Interviewer: The target is a bacterial winged helix DNA-binding domain-containing protein: MPKSSKDLLEFWEEQMKLSHTSSNYFFRKSPSHYHMMLIVMHSYKKSENLSVEELKTRLFKTSRPKSALMIKEACEKNFFSLEKKGKDHRKKYVVPTQGFIEEFSNYLTTLKSLSF

The starting antibody Fv, with its heavy (HC) and light (LC) chains each numbered sequentially, is: VH: EVQLLESGGGLVQPGGSLRLSCAASGFTFSDFNMSWVRQAPGKGLEWVSSINKNGSLTYYADSVKGRFTISRDNSKNTLYLQMNSLRAEDTAVYYCARLSDGYGPSEDDESVWGQGTTVTVSS VL: QAVLTQPASLSASPGASASLTCTLRSGINLDYAYIYWYQQKPGSPPQYLLRYQSDSHKQQGSGVPSRFSGSKDASANAGILLISGLQSEDEADYYCMILHKWKWVFGGGTKLTVL

Co-folded model of the target and the binder:
């Protein structure tokens, strides 16, 4: 009991300290930022294309203009990239960058190591 | 055909400066992150620096941080490396490279390398 | 400890297979790592061979024969470049590369000799 809640507290604090120079802070700014991260990483894991327009409609309780801004900010920080695929170069797809994939994998490893 | 052509290498004294250029052709330069990679005589490859598509993010190896500055001019399809406070250990062939940016199931993103330009730092 | 470790040399016979290892430093997540492989012959720039993260996330370079393939050995915390049906032109230096903490890192390279 005390060990588990101490471990969770230290985990969260350590993740937020890294966030000044990493993705952890950015994707924990709001529930919809965290939701966006999960959608993008899930689509990546399944090797499924995720269009910008689809992502804008999927974010929990988030307007399309707000979703567009969040995607733009993630791209500016080099956490996401927009790719053009196929014949229609106007249609763009959201993918995680290699650097963010590494940070996400470290997050999962640390989360998995917590005692419950 | 995708090509990268480096220039600006030469002989320089320790503490001196050089500016390398890399002319890109055969691809949409502004769609790609770009890098510099060096190789000292008889040694392995060492990544030096990278810059993202629009130039807003730059990254440096610890060995060159504070001395080297990477930049790009997308209107001229040109990558640059400003090298200041040069040391003997900076002697190498410097390659301009489009390293793979394989961000998942995307278009074909092969690595492309220039032929290299030689920088020699000696008294 | 180096981020990536490769053996300095490896010898194999024509027609055989060579298995080149790229060992990641303890603490780097092998499962999510994209491991890039390059071939370099004397006097030439490196040539891209392939990258491998998983069977779902991999890429063969254009014109690279299918006898070159990537894999991972979880027990050794290592990426593997397999070259089957070795030919004399496969004699070269081979480098692995990963992105670690937003910086590209090369291994020290393996000199493959085909005897």
């Amino acid at each position: 009991m005390p060990k588990s809640s101490k471990d969770l507290l230290e985990f969260w604090e350590e993740q937020m300290k890294l966030s000044h120079t990493s993705s952890n802070y950015f994707f924990r700014k709001s529930p919809s930022h965290y939701h966006m991260m999960l959608i993008v990483m899930h689509s990546y894991k399944k090797s499924e294309n995720l269009s910008v327009e689809e992502l804008k409609t999927r974010l929990f309780k988030t307007s399309r203009p707000k979703s567009a801004l969040m995607i733009k900010e993630a791209c500016e920080k080099n956490f996401f990239s927009l790719e053009k695929k196929g014949k229609d170069h106007r249609k763009k797809y959201v993918v995680p960058t290699q650097g963010f994939i590494e940070e996400f994998s470290n997050y999962l490893t640390t989360l998995k190591s917590l005692s419950f | 055909e995708v090509q990268l052509l480096e220039s600006g290498g030469g002989l320089v004294q320790p503490g001196g400066s050089l500016r390398l250029s890399c002319a890109a052709s055969g691809f949409t330069f502004s769609d790609f992150n770009m890098s510099w990679v060096r190789q000292a005589p008889g040694k392995g490859l060492e990544w030096v620096s990278s810059i993202n598509k629009n130039g807003s993010l730059t990254y440096y190896a610890d060995s060159v941080k504070g001395r080297f500055t990477i930049s790009r001019d997308n209107s001229k399809n040109t990558l640059y490396l400003q090298m200041n406070s040069l040391r003997a250990e900076d002697t190498a062939v410097y390659y301009c490279a489009r390293l793979s940016d394989g961000y998942g199931p995307s278009e074909d993103d092969e690595s492309v390398w220039g032929q290299g330009t030689t920088v020699t730092v000696s008294s | 400890q180096a981020v990536l470790t490769q053996p300095a040399s490896l010898s194999a016979s024509p027609g055989a297979s060579a298995s080149l290892t790229c060992t990641l430093r303890s603490g780097i997540n092998l499962d999510y790592a994209y491991i890039y492989w390059y071939q370099q012959k004397p006097g030439s720039p490196p040539q891209y061979l392939l990258r491998y993260q998983s069977d779902s996330h991999k890429q063969q370079g254009s014109g690279v024969p299918s006898r070159f393939s990537g894999s991972k050995d979880a027990s050794a915390n290592a990426g593997i470049l397999l070259i089957s049906g070795l030919q004399s032109e496969d004699e070269a230096d081979y480098y692995c590369m990963i992105l670690h903490k937003w910086k590209w890192v090369f291994g020290g390279g393996t000199k493959l000799t085909v005897l």

Designer: All structures and binding effects discussed here are predicted, and none is measured.

Interviewer: What's the binding verdict on LC Tyr32→Met?

Designer: Indifferent: no real difference is predicted. In CDR-L1, the tyrosine lies against Ile101 and Ser105 on a target helix, and methionine covers the same pair. That contact apparently doesn't need an aromatic ring. The starting design remains the parent sequence.

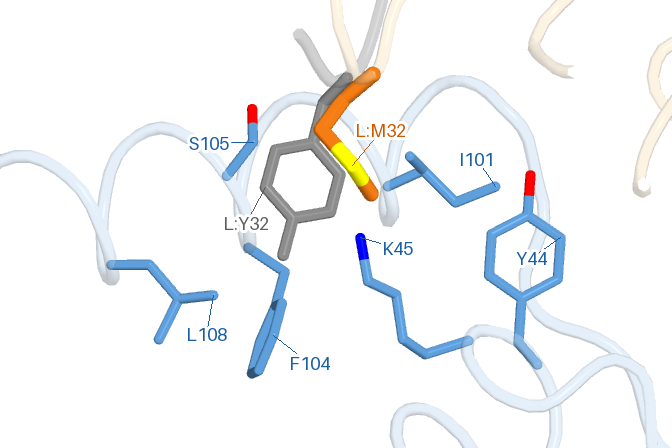
LC Tyr32→Met near target Ile101 and Ser105, with the old side chain gray, the new one orange and target residues blue. In every panel, a dashed line is a polar contact in that particular model; only those that persist from model to model count as bonds in the text.

Interviewer: Rate HC Gly104→Glu as a change to binding.

Designer: Very harmful, the prediction says. This CDR-H3 glycine has no stable target contact, and the glutamate candidate can't be placed reliably, so contacts offer no explanation. The loop may need glycine's flexibility or lack room for a charged side chain. Glycine stays.

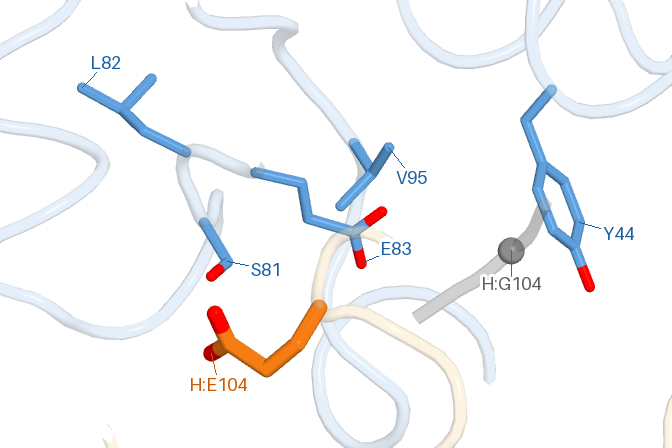
HC Gly104→Glu laid onto the parent sequence's pose, with target Ser81, Leu82, Glu83 and Val95.

Interviewer: Does HC Tyr103→Phe reduce how well the binder holds onto the target?

Designer: No, the modelled hold is essentially unaffected. This CDR-H3 tyrosine rests on target Val95, Pro96, Thr97 and Gln98. Phenylalanine, lacking the hydroxyl, keeps those contacts and also reaches target Tyr44 and Ile101. The hydroxyl seems dispensable, but the wider contact brings no clear gain, so the parent sequence stands.

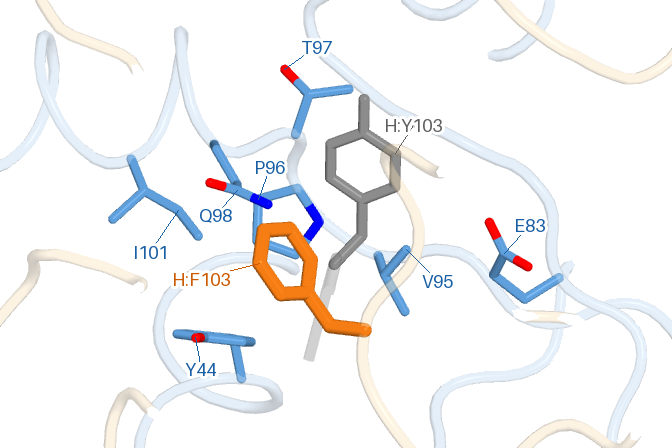
HC Tyr103→Phe with target Tyr44, Val95, Pro96, Gln98 and Ile101.

Interviewer: Is the LC Trp102→Leu candidate going to bind the target worse?

Designer: Yes, far worse by prediction. The CDR-L3 tryptophan spreads across target Asn78, Phe79, Gly99 and Phe100, and both touches and hydrogen-bonds to Glu103. With leucine, no dependable binding arrangement emerges. It has neither a broad ring nor a side-chain hydrogen-bond donor, and either loss could matter. Tryptophan is retained.

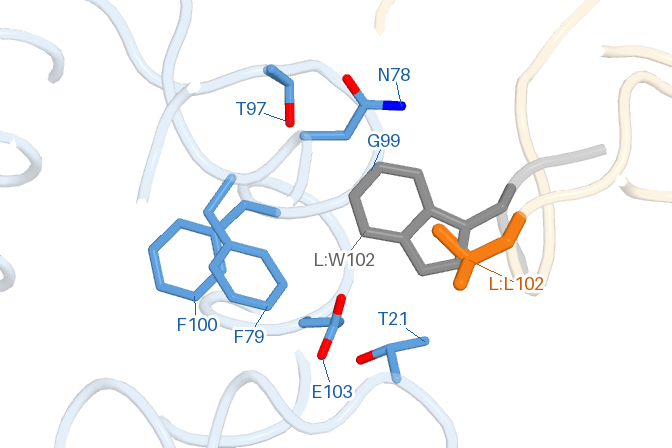
LC Trp102→Leu with target Asn78, Phe79, Gly99, Phe100 and Glu103.

Interviewer: Does HC Asp109→Asn impair binding?

Designer: No, it improves predicted binding. The CDR-H3 aspartate makes no lasting target contact, whereas asparagine hydrogen-bonds to Glu83 on a target strand. A neutral amide of similar size plausibly removes repulsion between the two acids while supplying a donor. This candidate becomes the parent sequence.

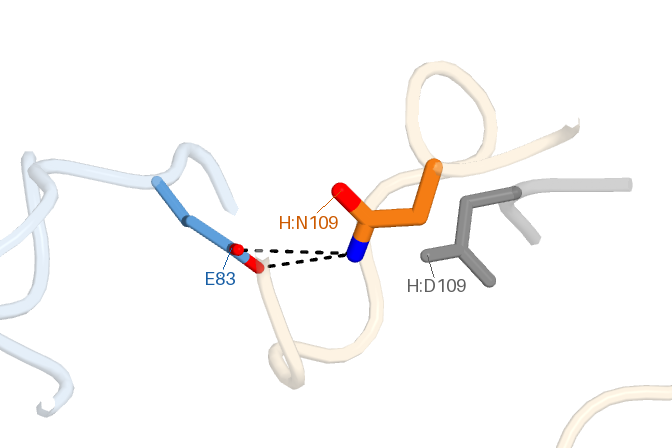
HC Asp109→Asn with target Glu83.

Interviewer: What's the verdict on LC Tyr32→Asn?

Designer: Indifferent: computed binding is about the same. Asparagine still touches target Ile101 and trades packing against Ser105 for a hydrogen bond to it. Elsewhere, HC Asp101 gains a hydrogen bond to target Asn78, while LC His57 loses one to the backbone of target Tyr44. These shifts may cancel, and the change isn't kept.

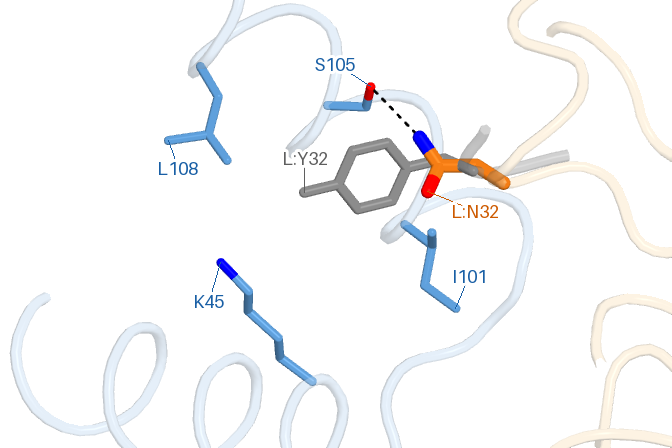
LC Tyr32→Asn with target Ile101 and Ser105.

Interviewer: How would you rate LC His100→Asn?

Designer: Harmful, going by the prediction. Both residues hydrogen-bond from CDR-L3 to target Glu102, and the candidate even adds a salt bridge between HC Asp31 and target Lys84, so the contacts don't account for the decline. Histidine's ring may simply partner that glutamate better. The parent sequence keeps it.

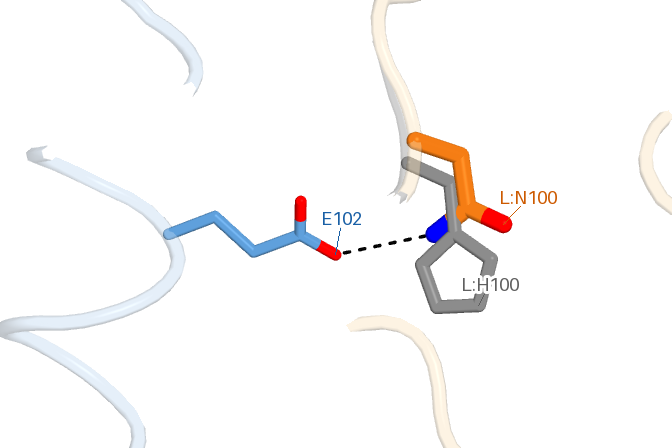
LC His100→Asn with target Glu102.

Interviewer: Does LC Tyr32→Val loosen the binder's hold?

Designer: No, the hold is expected to become firmer. Valine keeps the contacts with target Ile101 and Ser105. New hydrogen bonds join HC Tyr103 to the backbone of target Pro96, and LC Tyr34 to target Tyr44. Meanwhile, Tyr44 loses its packing with HC Tyr103 and its backbone hydrogen bond with LC His57. A compact, branched side chain may let the surrounding loops settle more favorably. The change joins HC Asn109 in the parent sequence.

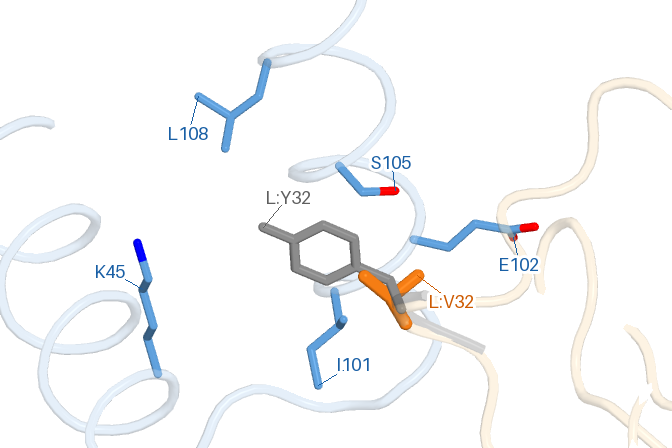
LC Tyr32→Val with target Ile101, Glu102 and Ser105.

Interviewer: Is the HC Gly102→Arg candidate going to bind worse?

Designer: No, about equally, as modelled. This CDR-H3 glycine only grazes target Glu83, while arginine lies against it and forms a salt bridge. HC Tyr103 regains contact with target Tyr44 but loses a hydrogen bond to the backbone of target Gln98. That loss, or the cost of immobilizing a long side chain, may offset the charge pairing. Glycine remains.

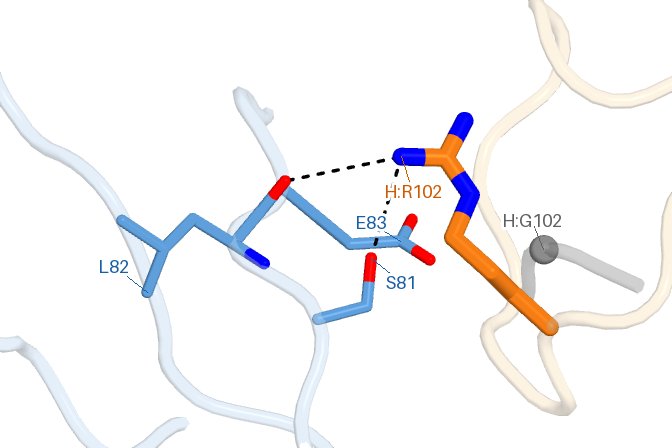
HC Gly102→Arg with target Ser81, Leu82 and Glu83.

Interviewer: Does HC Tyr59→Arg impair binding to the target?

Designer: Yes, predicted binding is impaired. The CDR-H2 tyrosine just brushes target Asn78, and arginine finds no steady partner. Elsewhere, HC Asn52 gains a hydrogen bond to the backbone of target Glu76, HC Asp101 meets target Thr97, and the HC Gly102 backbone bonds to target Gln98. However, HC Tyr103 loses its hydrogen bonds to the target backbone at Pro96 and Gln98, along with its packing against Gln98. The harm may therefore be indirect, through a shifted CDR-H3. The change is dropped.

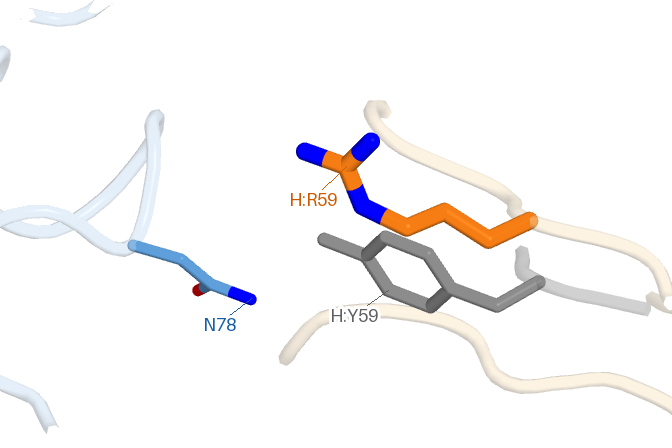
HC Tyr59→Arg with target Asn78.

Interviewer: What's the binding verdict on HC Tyr103→Val?

Designer: Favorable: stronger binding is predicted. Valine gives up tyrosine's hydrogen bonds to the target backbone at Pro96 and Gln98. It still nestles against target Val95, Pro96, Gln98 and Ile101, adds Tyr44, and keeps its own backbone bond to Glu83. Nearby, HC Pro105 now contacts target Asn49, Glu83 and Lys85. The smaller hydrophobic side chain probably lets the loop sit closer while still covering this largely nonpolar patch. This is the new parent sequence.

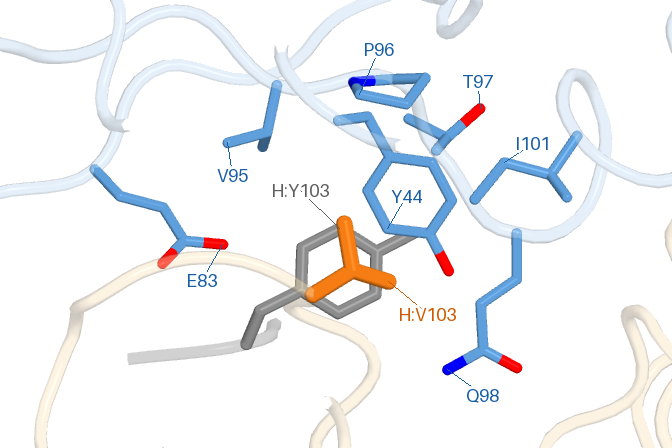
HC Tyr103→Val with target Tyr44, Glu83, Val95, Pro96, Gln98 and Ile101.

Interviewer: Rate HC Asp101→Glu for binding.

Designer: Neutral, most likely, on the computed result. Either residue hydrogen-bonds to target Gln98 through the CDR-H3 backbone, which may be why lengthening the acidic side chain matters little. Aspartate stays.

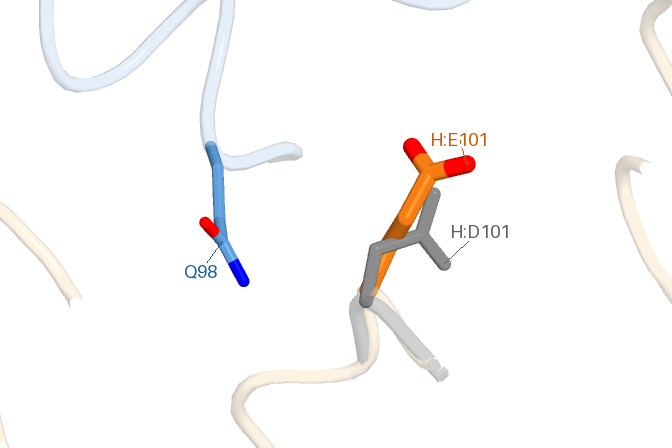
HC Asp101→Glu with target Gln98.

Interviewer: Does LC Trp102→Tyr reduce the hold on the target?

Designer: No, the predicted hold is much the same. Tyrosine no longer packs against target Asn78, Phe79 or Phe100, but it still touches Gly99 and Glu103, keeps the Glu103 hydrogen bond and adds one to the Phe100 backbone. LC His57 also gains a hydrogen bond to target Ser47. Set beside leucine, this suggests that an aromatic ring bearing a donor is what suits the site. With no clear gain, the parent sequence keeps tryptophan.

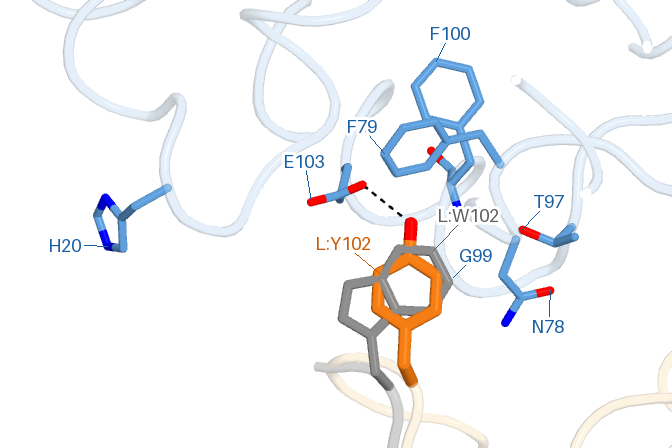
LC Trp102→Tyr with target Asn78, Phe79, Gly99, Phe100 and Glu103.

Interviewer: Is the LC Lys101→Ala candidate going to bind worse?

Designer: No, it's expected to bind about equally. This CDR-L3 residue hydrogen-bonds to target Glu102 through its backbone, as alanine also does. Lysine's positive charge seems to add little despite the nearby acid. The change isn't carried forward.

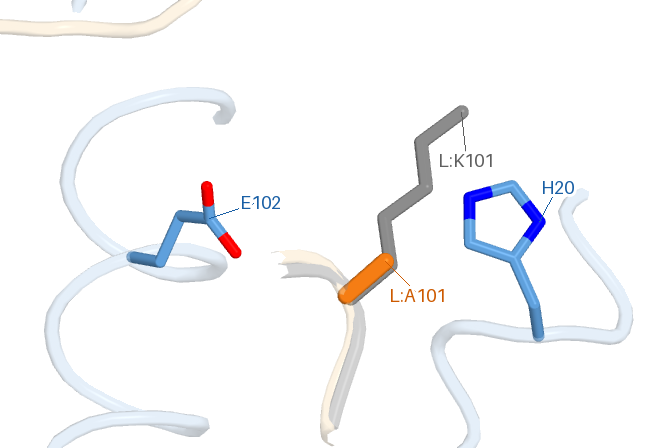
LC Lys101→Ala with target His20 and Glu102.

Interviewer: Which candidate ranks best overall?

Designer: The one combining HC Asp109→Asn, LC Tyr32→Val and HC Tyr103→Val. It is predicted to bind far better than the start, with a confidently modelled interface.

Its sequence is: VH: EVQLLESGGGLVQPGGSLRLSCAASGFTFSDFNMSWVRQAPGKGLEWVSSINKNGSLTYYADSVKGRFTISRDNSKNTLYLQMNSLRAEDTAVYYCARLSDGVGPSEDNESVWGQGTTVTVSS VL: QAVLTQPASLSASPGASASLTCTLRSGINLDVAYIYWYQQKPGSPPQYLLRYQSDSHKQQGSGVPSRFSGSKDASANAGILLISGLQSEDEADYYCMILHKWKWVFGGGTKLTVL

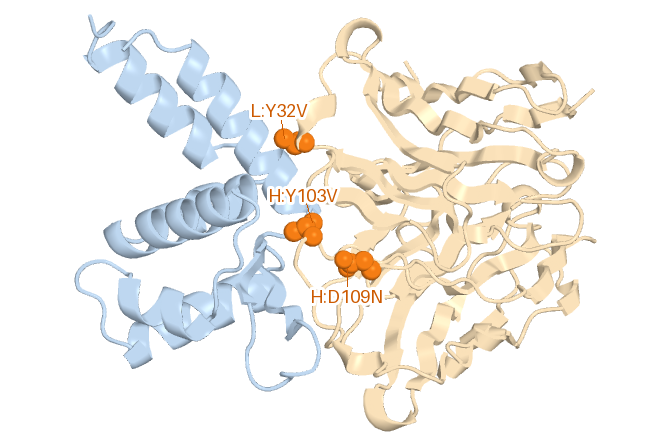
The whole final complex, with the target pale blue, the binder pale orange and the side chains that differ from the start as orange spheres.

Interviewer: What does this target want from a binder?

Designer: The predictions favor compact hydrophobic side chains at HC 103, against the target patch around Val95 and Pro96, and at LC 32, against target Ile101 and Ser105. Valine does best among the residues tried at both. At LC 102, they favor an aromatic residue that can donate a hydrogen bond to target Glu103, and at LC 100, histidine over asparagine opposite target Glu102. LC Tyr34, Tyr36 and Leu99 gather around target Gln98, though no candidate varies them.

Target Glu83 takes backbone hydrogen bonds from HC Val103, Gly104 and Ser106, with HC Pro105 packed alongside, and an added salt bridge to it brings no predicted gain. Neutral asparagine is favored over aspartate at HC 109, although its own bond to Glu83 isn't among the final contacts. HC 101 and LC 101 make contact through their backbones and tolerate the changes tried. The predictions argue most strongly against glutamate at HC 104 and leucine at LC 102, and also against arginine at HC 59, so even a residue with little direct contact may not be safe to replace.